The target is a bacterial pleckstrin homology domain-containing protein from Bacillales.

Target sequence: MSQQVLFEKDEMIIKFTGLTMLAGLKKELRLPYKDIKGVETSGFKLHWLALRIGGTSLPNGYKAGRFVYKAERYFLHYSNPNNVVQLLLEGHDFDKVVIEVGKPKEIKNAILKRLEK

Starting minibinder sequence: DELEEIYFQLFINALVKRLFEENGIEDEDDAERAVDYLQNNYDSPASVERVIRRFRRNPSALRAFLRFLRALQ

Folding the sequences together gives this model.
Amino acid sequence: MSQQVLFEKDEMIIKFTGLTMLAGLKKELRLPYKDIKGVETSGFKLHWLALRIGGTSLPNGYKAGRFVYKAERYFLHYSNPNNVVQLLLEGHDFDKVVIEVGKPKEIKNAILKRLEK
Amino acid sequence: DELEEIYFQLFINALVKRLFEENGIEDEDDAERAVDYLQNNYDSPASVERVIRRFRRNPSALRAFLRFLRALQ
Repeated sequence: MSQQVLFEKDEMIIKFTGLTMLAGLKKELRLPYKDIKGVETSGFKLHWLALRIGGTSLPNGYKAGRFVYKAERYFLHYSNPNNVVQLLLEGHDFDKVVIEVGKPKEIKNAILKRLEK
Repeated sequence: DELEEIYFQLFINALVKRLFEENGIEDEDDAERAVDYLQNNYDSPASVERVIRRFRRNPSALRAFLRFLRALQ
């Protein structure tokens, strides 16, 4: 369930394929480093009154796609909300991106190094 | 259409919120599970309203339903 993360010169890219692409209705998510204002690996919890704009939300905890709560726009993709990287964005189509990755702390560190440049 | 799905979600959210308040249930994870289940397993406001009415008449059935949902993890 962990997503592939690619680091390009000016942006990071999250790729979705197969069932994960269908569940979240998106092939890839491009995140320019200039838009990333924060990176966290703490557990994530979406408010239960959040609205699913497109994608999947199951009672077992799986969330994939676009969600909105109190004017905050989310892109989510995870089965385990405690195994995620959370990206706070400004100037992007989403305000927060939360994705499950294999090694959240390593991904966080890789992102932070690129933000410093 | 997209607006009808949003309306349906808002309708379910409101019904679950009221049902939980009436039963003194404050667990937001249970509320989330209930909303997600109803959105995925029912296709009309009338069908959801019937289910909510049954839980209102039978709180022990509501509690059993929540136990079932917790087990889906």

All structures and outcomes described here are model predictions, and none has been checked by experiment.

What happens with L10A/E28T, given that the binder's Leu10, in helix 1, rests against target Leu51 and its Glu28, in helix 2, against target Trp48? The result is a large predicted loss. Thr28 still meets Trp48, but Ala10 hardly reaches Leu51, and binder Leu72 loses target Pro59. Reduced hydrophobic contact may contribute, though the edits cannot be separated. The starting design remains the running best.

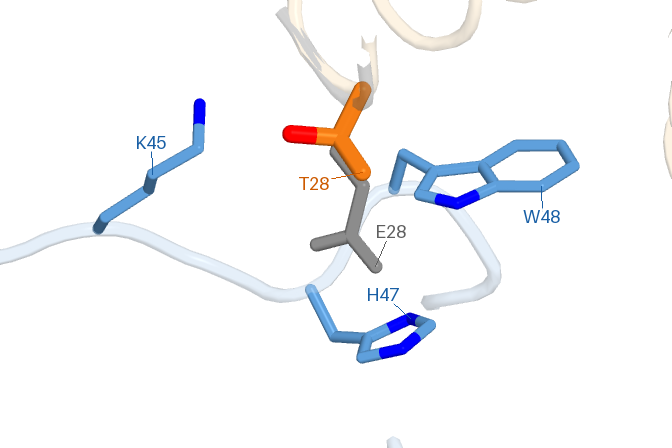
E28T near target Lys45, His47 and Trp48, with the old side chain gray, the new one orange and target residues blue. Here and below, any dashes link polar atoms that lie close in one sampled model; the discussion ignores those that don't recur across predictions.

How does Q9H/D36W fare? Binder Gln9 lies against target Arg52 and hydrogen-bonds to its backbone. Binder Asp36 hydrogen-bonds to target Ser57, contacts Ser57, Leu58 and Pro59, and forms a salt bridge with Lys63. Predicted binding is sharply reduced, and the binder has no reliable placement. Either ring could disrupt closely fitted polar contacts.

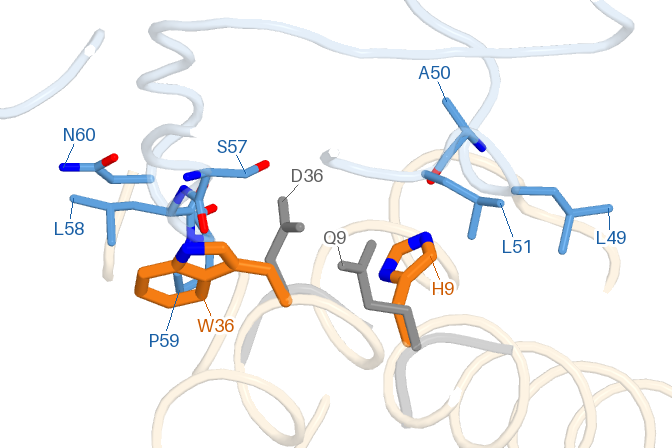
Q9H/D36W overlaid on the earlier pose, with target Leu49 to Leu51 and Ser57 to Asn60.

What about E2R/L10Y, where binder Glu2 only grazes target Ile53 and Leu10 sits against Leu51? The pair is predicted to be strongly deleterious. The binder's position becomes uncertain, so any explanation is tentative: tyrosine may fit poorly beside Leu51, or arginine may not suit the nonpolar Ile53.

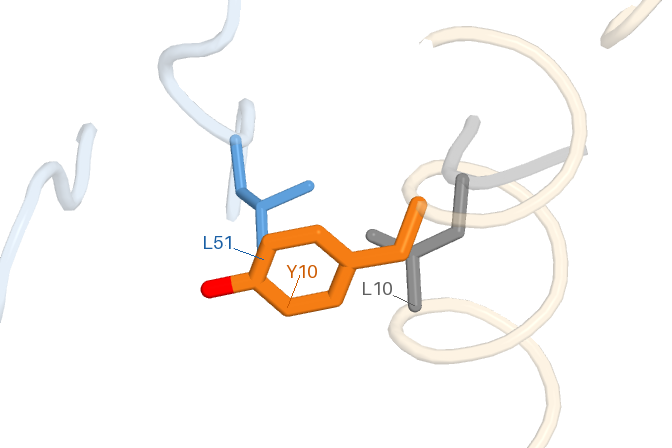
L10Y beside target Leu51.

Next is E32D/Y37F, in helix 2. Binder Glu32 forms salt bridges with target Lys45 and Lys63 and touches Trp48, while Tyr37 leans on target Pro59. What do these conservative edits bring? They bring a large predicted loss, with no dependable binding arrangement. Aspartate holds its charge closer to the backbone and phenylalanine lacks the hydroxyl, but which difference matters is unresolved.

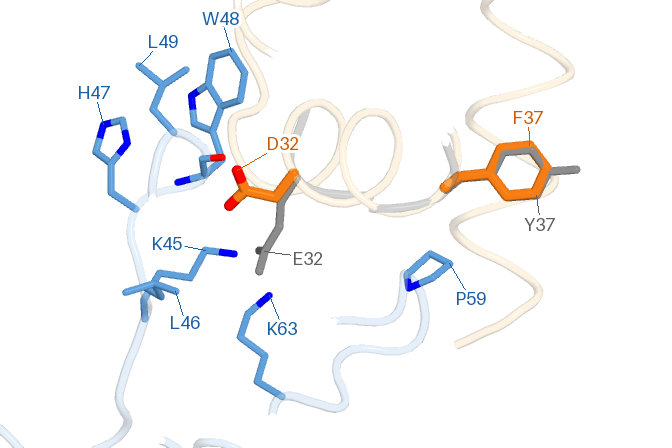
E32D/Y37F overlaid on the earlier pose, near target Lys45, Trp48, Pro59 and Lys63.

And E28L/E32D, which replaces two binder glutamates touching Trp48, including the one paired with both lysines? Again predicted binding is greatly reduced, and no clear pose emerges. The shared E32D is a suspect, perhaps because aspartate favors helices less than glutamate, but neither candidate isolates it.

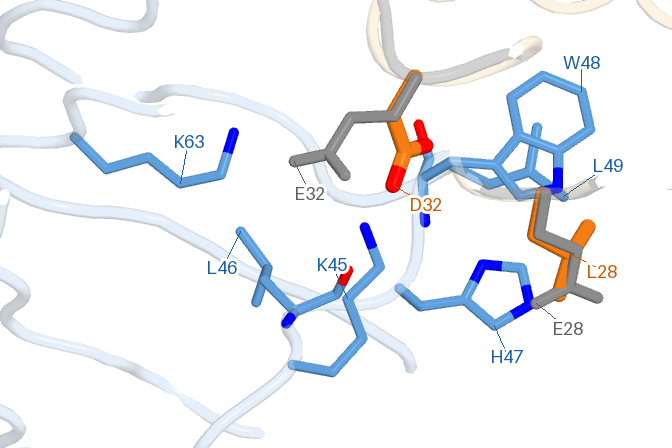
E28L/E32D overlaid on the earlier pose, near target Lys45, Trp48 and Lys63.

What does Q9Y do alone, replacing the glutamine bonded to the backbone of target Arg52? It is predicted to be highly deleterious, leaving the binder without a trustworthy position. Arg52 lies in a strand, and a slender, flexible amide can probably reach its backbone in a way that a bulky ring cannot.

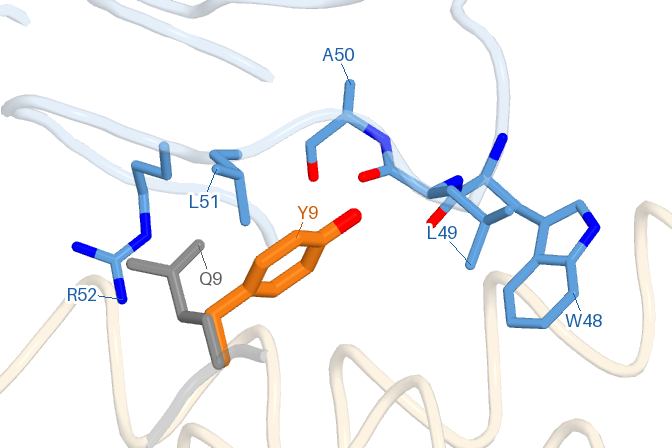
Q9Y overlaid on the earlier pose, beside target Trp48 to Arg52.

How about Q9F/E28Q, which changes that same glutamine and neutralizes the glutamate beside Trp48? A large predicted loss follows, and the complex is poorly defined. Phenylalanine's side chain cannot hydrogen-bond to Arg52, which fits the tyrosine result, although E28Q may also play a part.

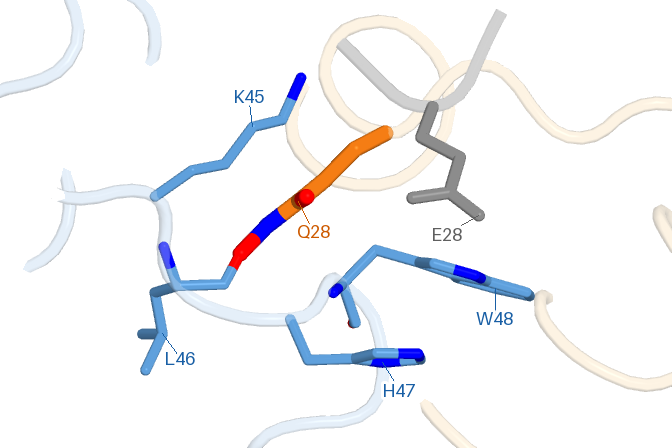
E28Q near target Lys45 to Trp48.

What comes of Q9L/K17P, replacing the Arg52 partner along with binder Lys17, which lies against Trp48? Predicted binding is much reduced, with no convincing docking. Leucine offers no side-chain hydrogen bond, and proline tends to break helices, so either could be responsible.

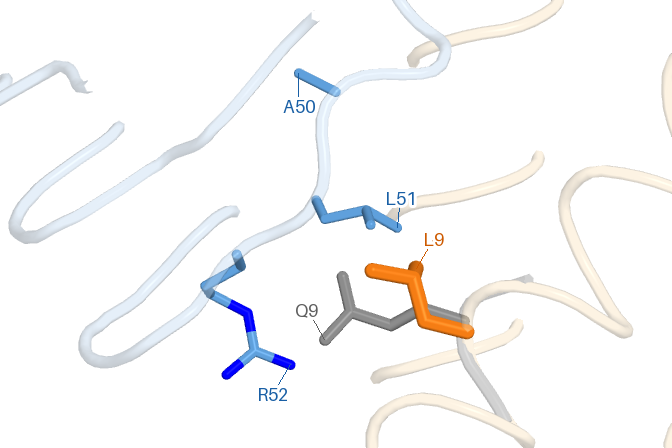
Q9L overlaid on the earlier pose, beside target Ala50, Leu51 and Arg52.

What does E32S make of the position that touches Trp48 and pairs with Lys45 and Lys63? It gives a predicted gain and becomes the running best. Ser32 keeps the Trp48 contact and gives up both salt bridges. The contacts do not explain the gain, though a small neutral residue may sit more easily beside the tryptophan than an acidic one.

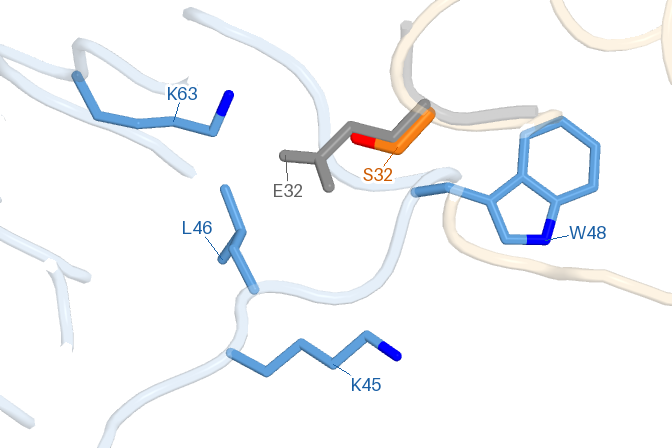
E32S among target Lys45, Leu46, Trp48 and Lys63.

With Ser32 in place, what does E2F/R63Q do, when neither binder Glu2 nor binder Arg63 has a steady target contact? The pair is predicted to be beneficial and is carried forward. Phe2 now lies against target Ile53, while Gln63, in helix 4, still has no stable partner. The added hydrophobic contact is a plausible reason, but an indirect effect of R63Q cannot be excluded.

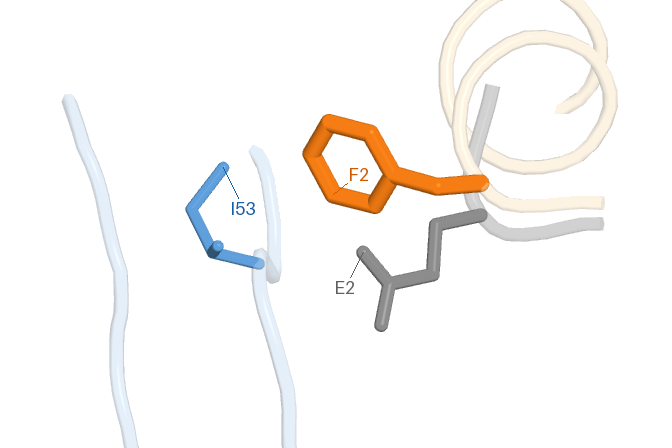
E2F beside target Ile53.

In this running best, binder Glu5 forms a salt bridge with target Arg52, and Glu28 touches Trp48. How does E5N/E28D turn out? Predicted binding is improved, and both edits are kept. Asn5 only brushes Arg52, Asp28 stays against Trp48, and binder Gln9 gains contact with Leu51. Helix 1 may settle better along the strand, though neither edit can be credited alone.

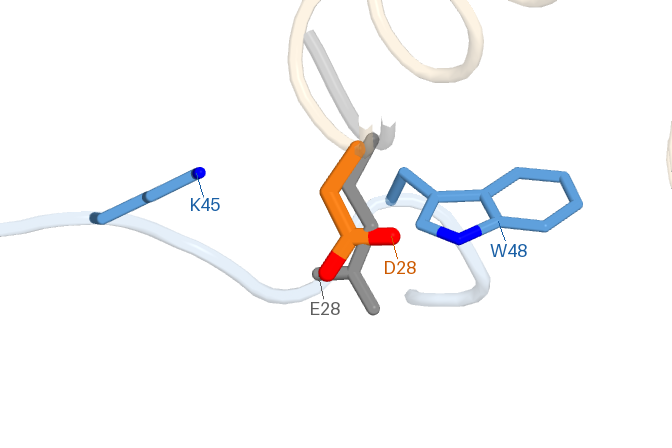
E28D beside target Lys45 and Trp48.

What follows from A31N/L72I, with binder Ala31 against Trp48 and Leu72, in helix 4, against Pro59? The predicted loss is large. Both new residues keep those partners, so the contacts give no explanation. A polar amide may suit the tryptophan poorly, or isoleucine's branching may disturb the local fit.

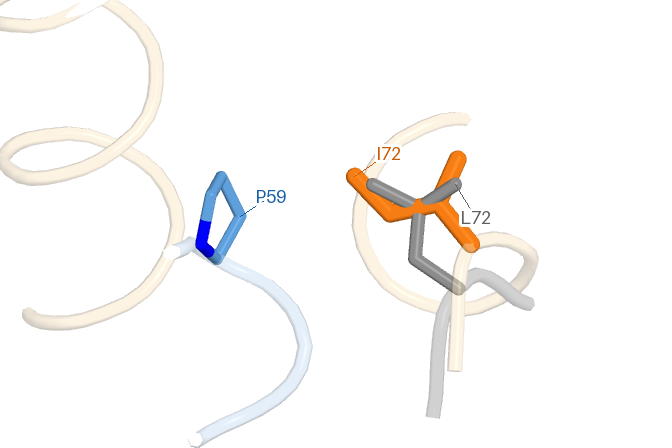
L72I beside target Pro59.

Binder Asn13 touches target Leu49 and hydrogen-bonds to its backbone, and Asn40 bonds to the backbone of Ser57. What is the effect of N13S/N40L? It is predicted to be deleterious, though less so than the preceding candidate. Ser13 merely skims Trp48 and Leu49, and Leu40 skims Leu58 and Pro59. Both backbone hydrogen bonds disappear, probably because serine is too short and leucine is nonpolar.

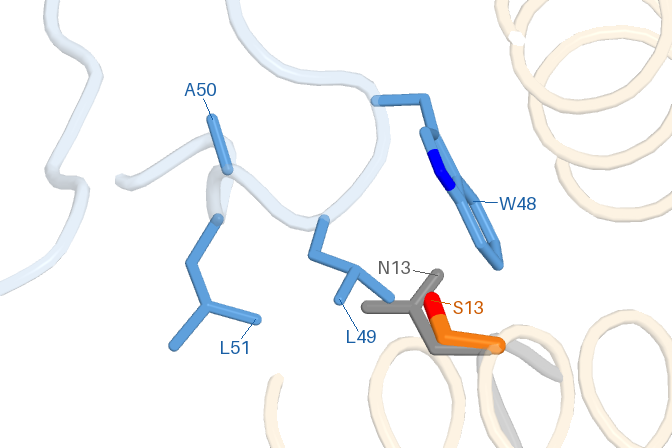
N13S near target Trp48 to Leu51.

Where does F2L/D36M lead, replacing the ring against Ile53 and the aspartate that engages Ser57 to Pro59 and Lys63? Predicted binding is heavily reduced. Leu2 scarcely meets Ile53, and Met36 touches Ser57 and Pro59 without the hydrogen bond or salt bridge. Binder Ser32 also loses Trp48, and Tyr37 and Leu72 lose Pro59, suggesting that the two edits together loosen the wider interface.

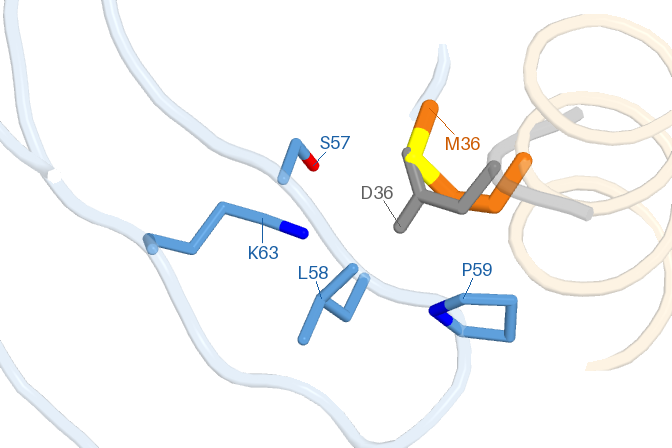
D36M among target Ser57, Leu58, Pro59 and Lys63.

What if N40D alone puts a charge on the residue bonded to the Ser57 backbone? The outcome is a large predicted loss. Asp40 forms a salt bridge with target Arg52, but the backbone bond is gone. Like leucine, a charged aspartate cannot donate a side-chain hydrogen bond, which is probably what this spot needs.

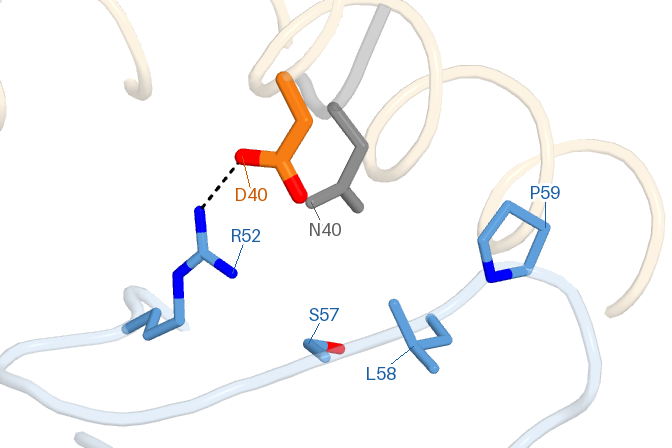
N40D near target Arg52 and Ser57 to Pro59.

How does A31F behave, putting a ring where the binder's methyl group meets Trp48? It is predicted to be severely deleterious, and the binder finds no settled position. Together with the asparagine candidate, this suggests that there is little room beside the tryptophan.

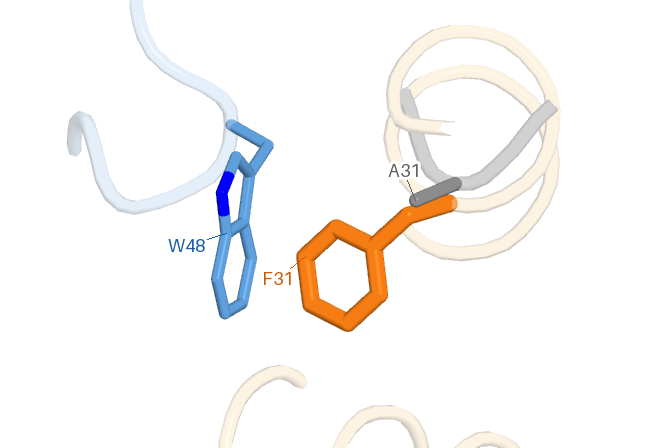
A31F beside target Trp48.

What does Q9Y/S47A do, now that Gln9 touches Leu51 as well as bonding to Arg52, while binder Ser47, in helix 3, has no lasting target contact? Predicted binding is again greatly reduced, with the pose unresolved. Q9Y alone did this in the starting design, so it is the likelier cause.

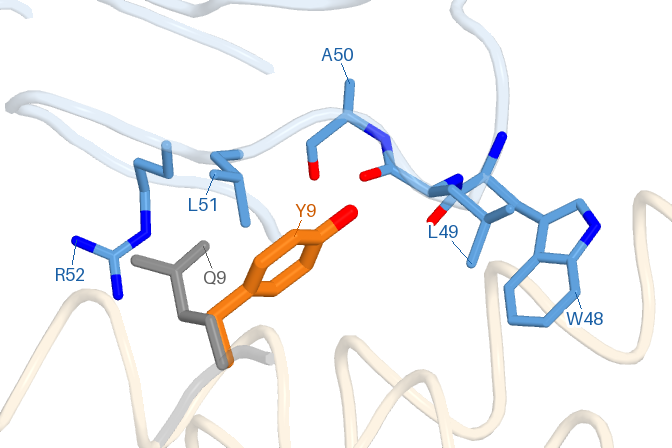
Q9Y overlaid on the earlier pose, near target Trp48 to Arg52.

And K17W/R33V, where binder Lys17 rests on Trp48 and Arg33 lightly touches Pro59? This gives a large predicted loss and no credible placement. Tryptophan might crowd Trp48, or valine might weaken helix 2, but the pair leaves the cause open.

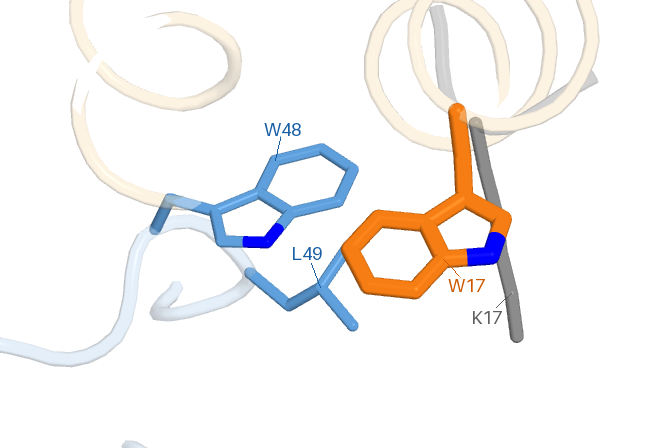
K17W overlaid on the earlier pose, beside target Trp48 and Leu49.

The best design overall is the E5N/E28D candidate, which carries E2F/E5N/E28D/E32S/R63Q. It shows a large predicted gain over the start and a confidently modelled interface, in which binder Gln73 also bonds to the backbone of target Pro59 and touches Asn60.

Final sequence: DFLENIYFQLFINALVKRLFEENGIEDDDDASRAVDYLQNNYDSPASVERVIRRFRRNPSALQAFLRFLRALQ

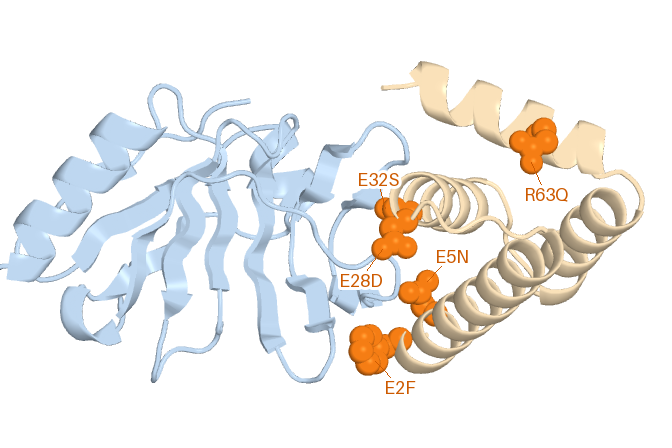
The final complex, with the target pale blue, the binder pale orange and side chains that differ from the start as orange spheres.

What, then, does this target want? The predictions favor a close fit around its Trp48, supplied by binder Val16, Lys17, Asp28, Ala31, Ser32 and Val35, with small side chains at 31 and 32. They also favor nonpolar surfaces against its other hydrophobic residues: Phe2 on Ile53, Leu10 on Leu51, and Tyr37 and Leu72 on Pro59.

Among polar contacts, the predictions favor amides that reach the target's backbone: Gln9 to Arg52, Asn13 to Leu49 and Asn40 to Ser57. Binder Asp36, bonded to Ser57 and Lys63, appears worth keeping, and Asp29 pairs with Lys45, although it was never varied. Salt bridges alone are a poor guide, since those at binder positions 5 and 32 are dispensable in the models. The clearest things to avoid are an aromatic ring at 9 or 31 and a negative charge at 40. The remaining preferences rest mostly on paired edits or unchanged contacts and are less certain.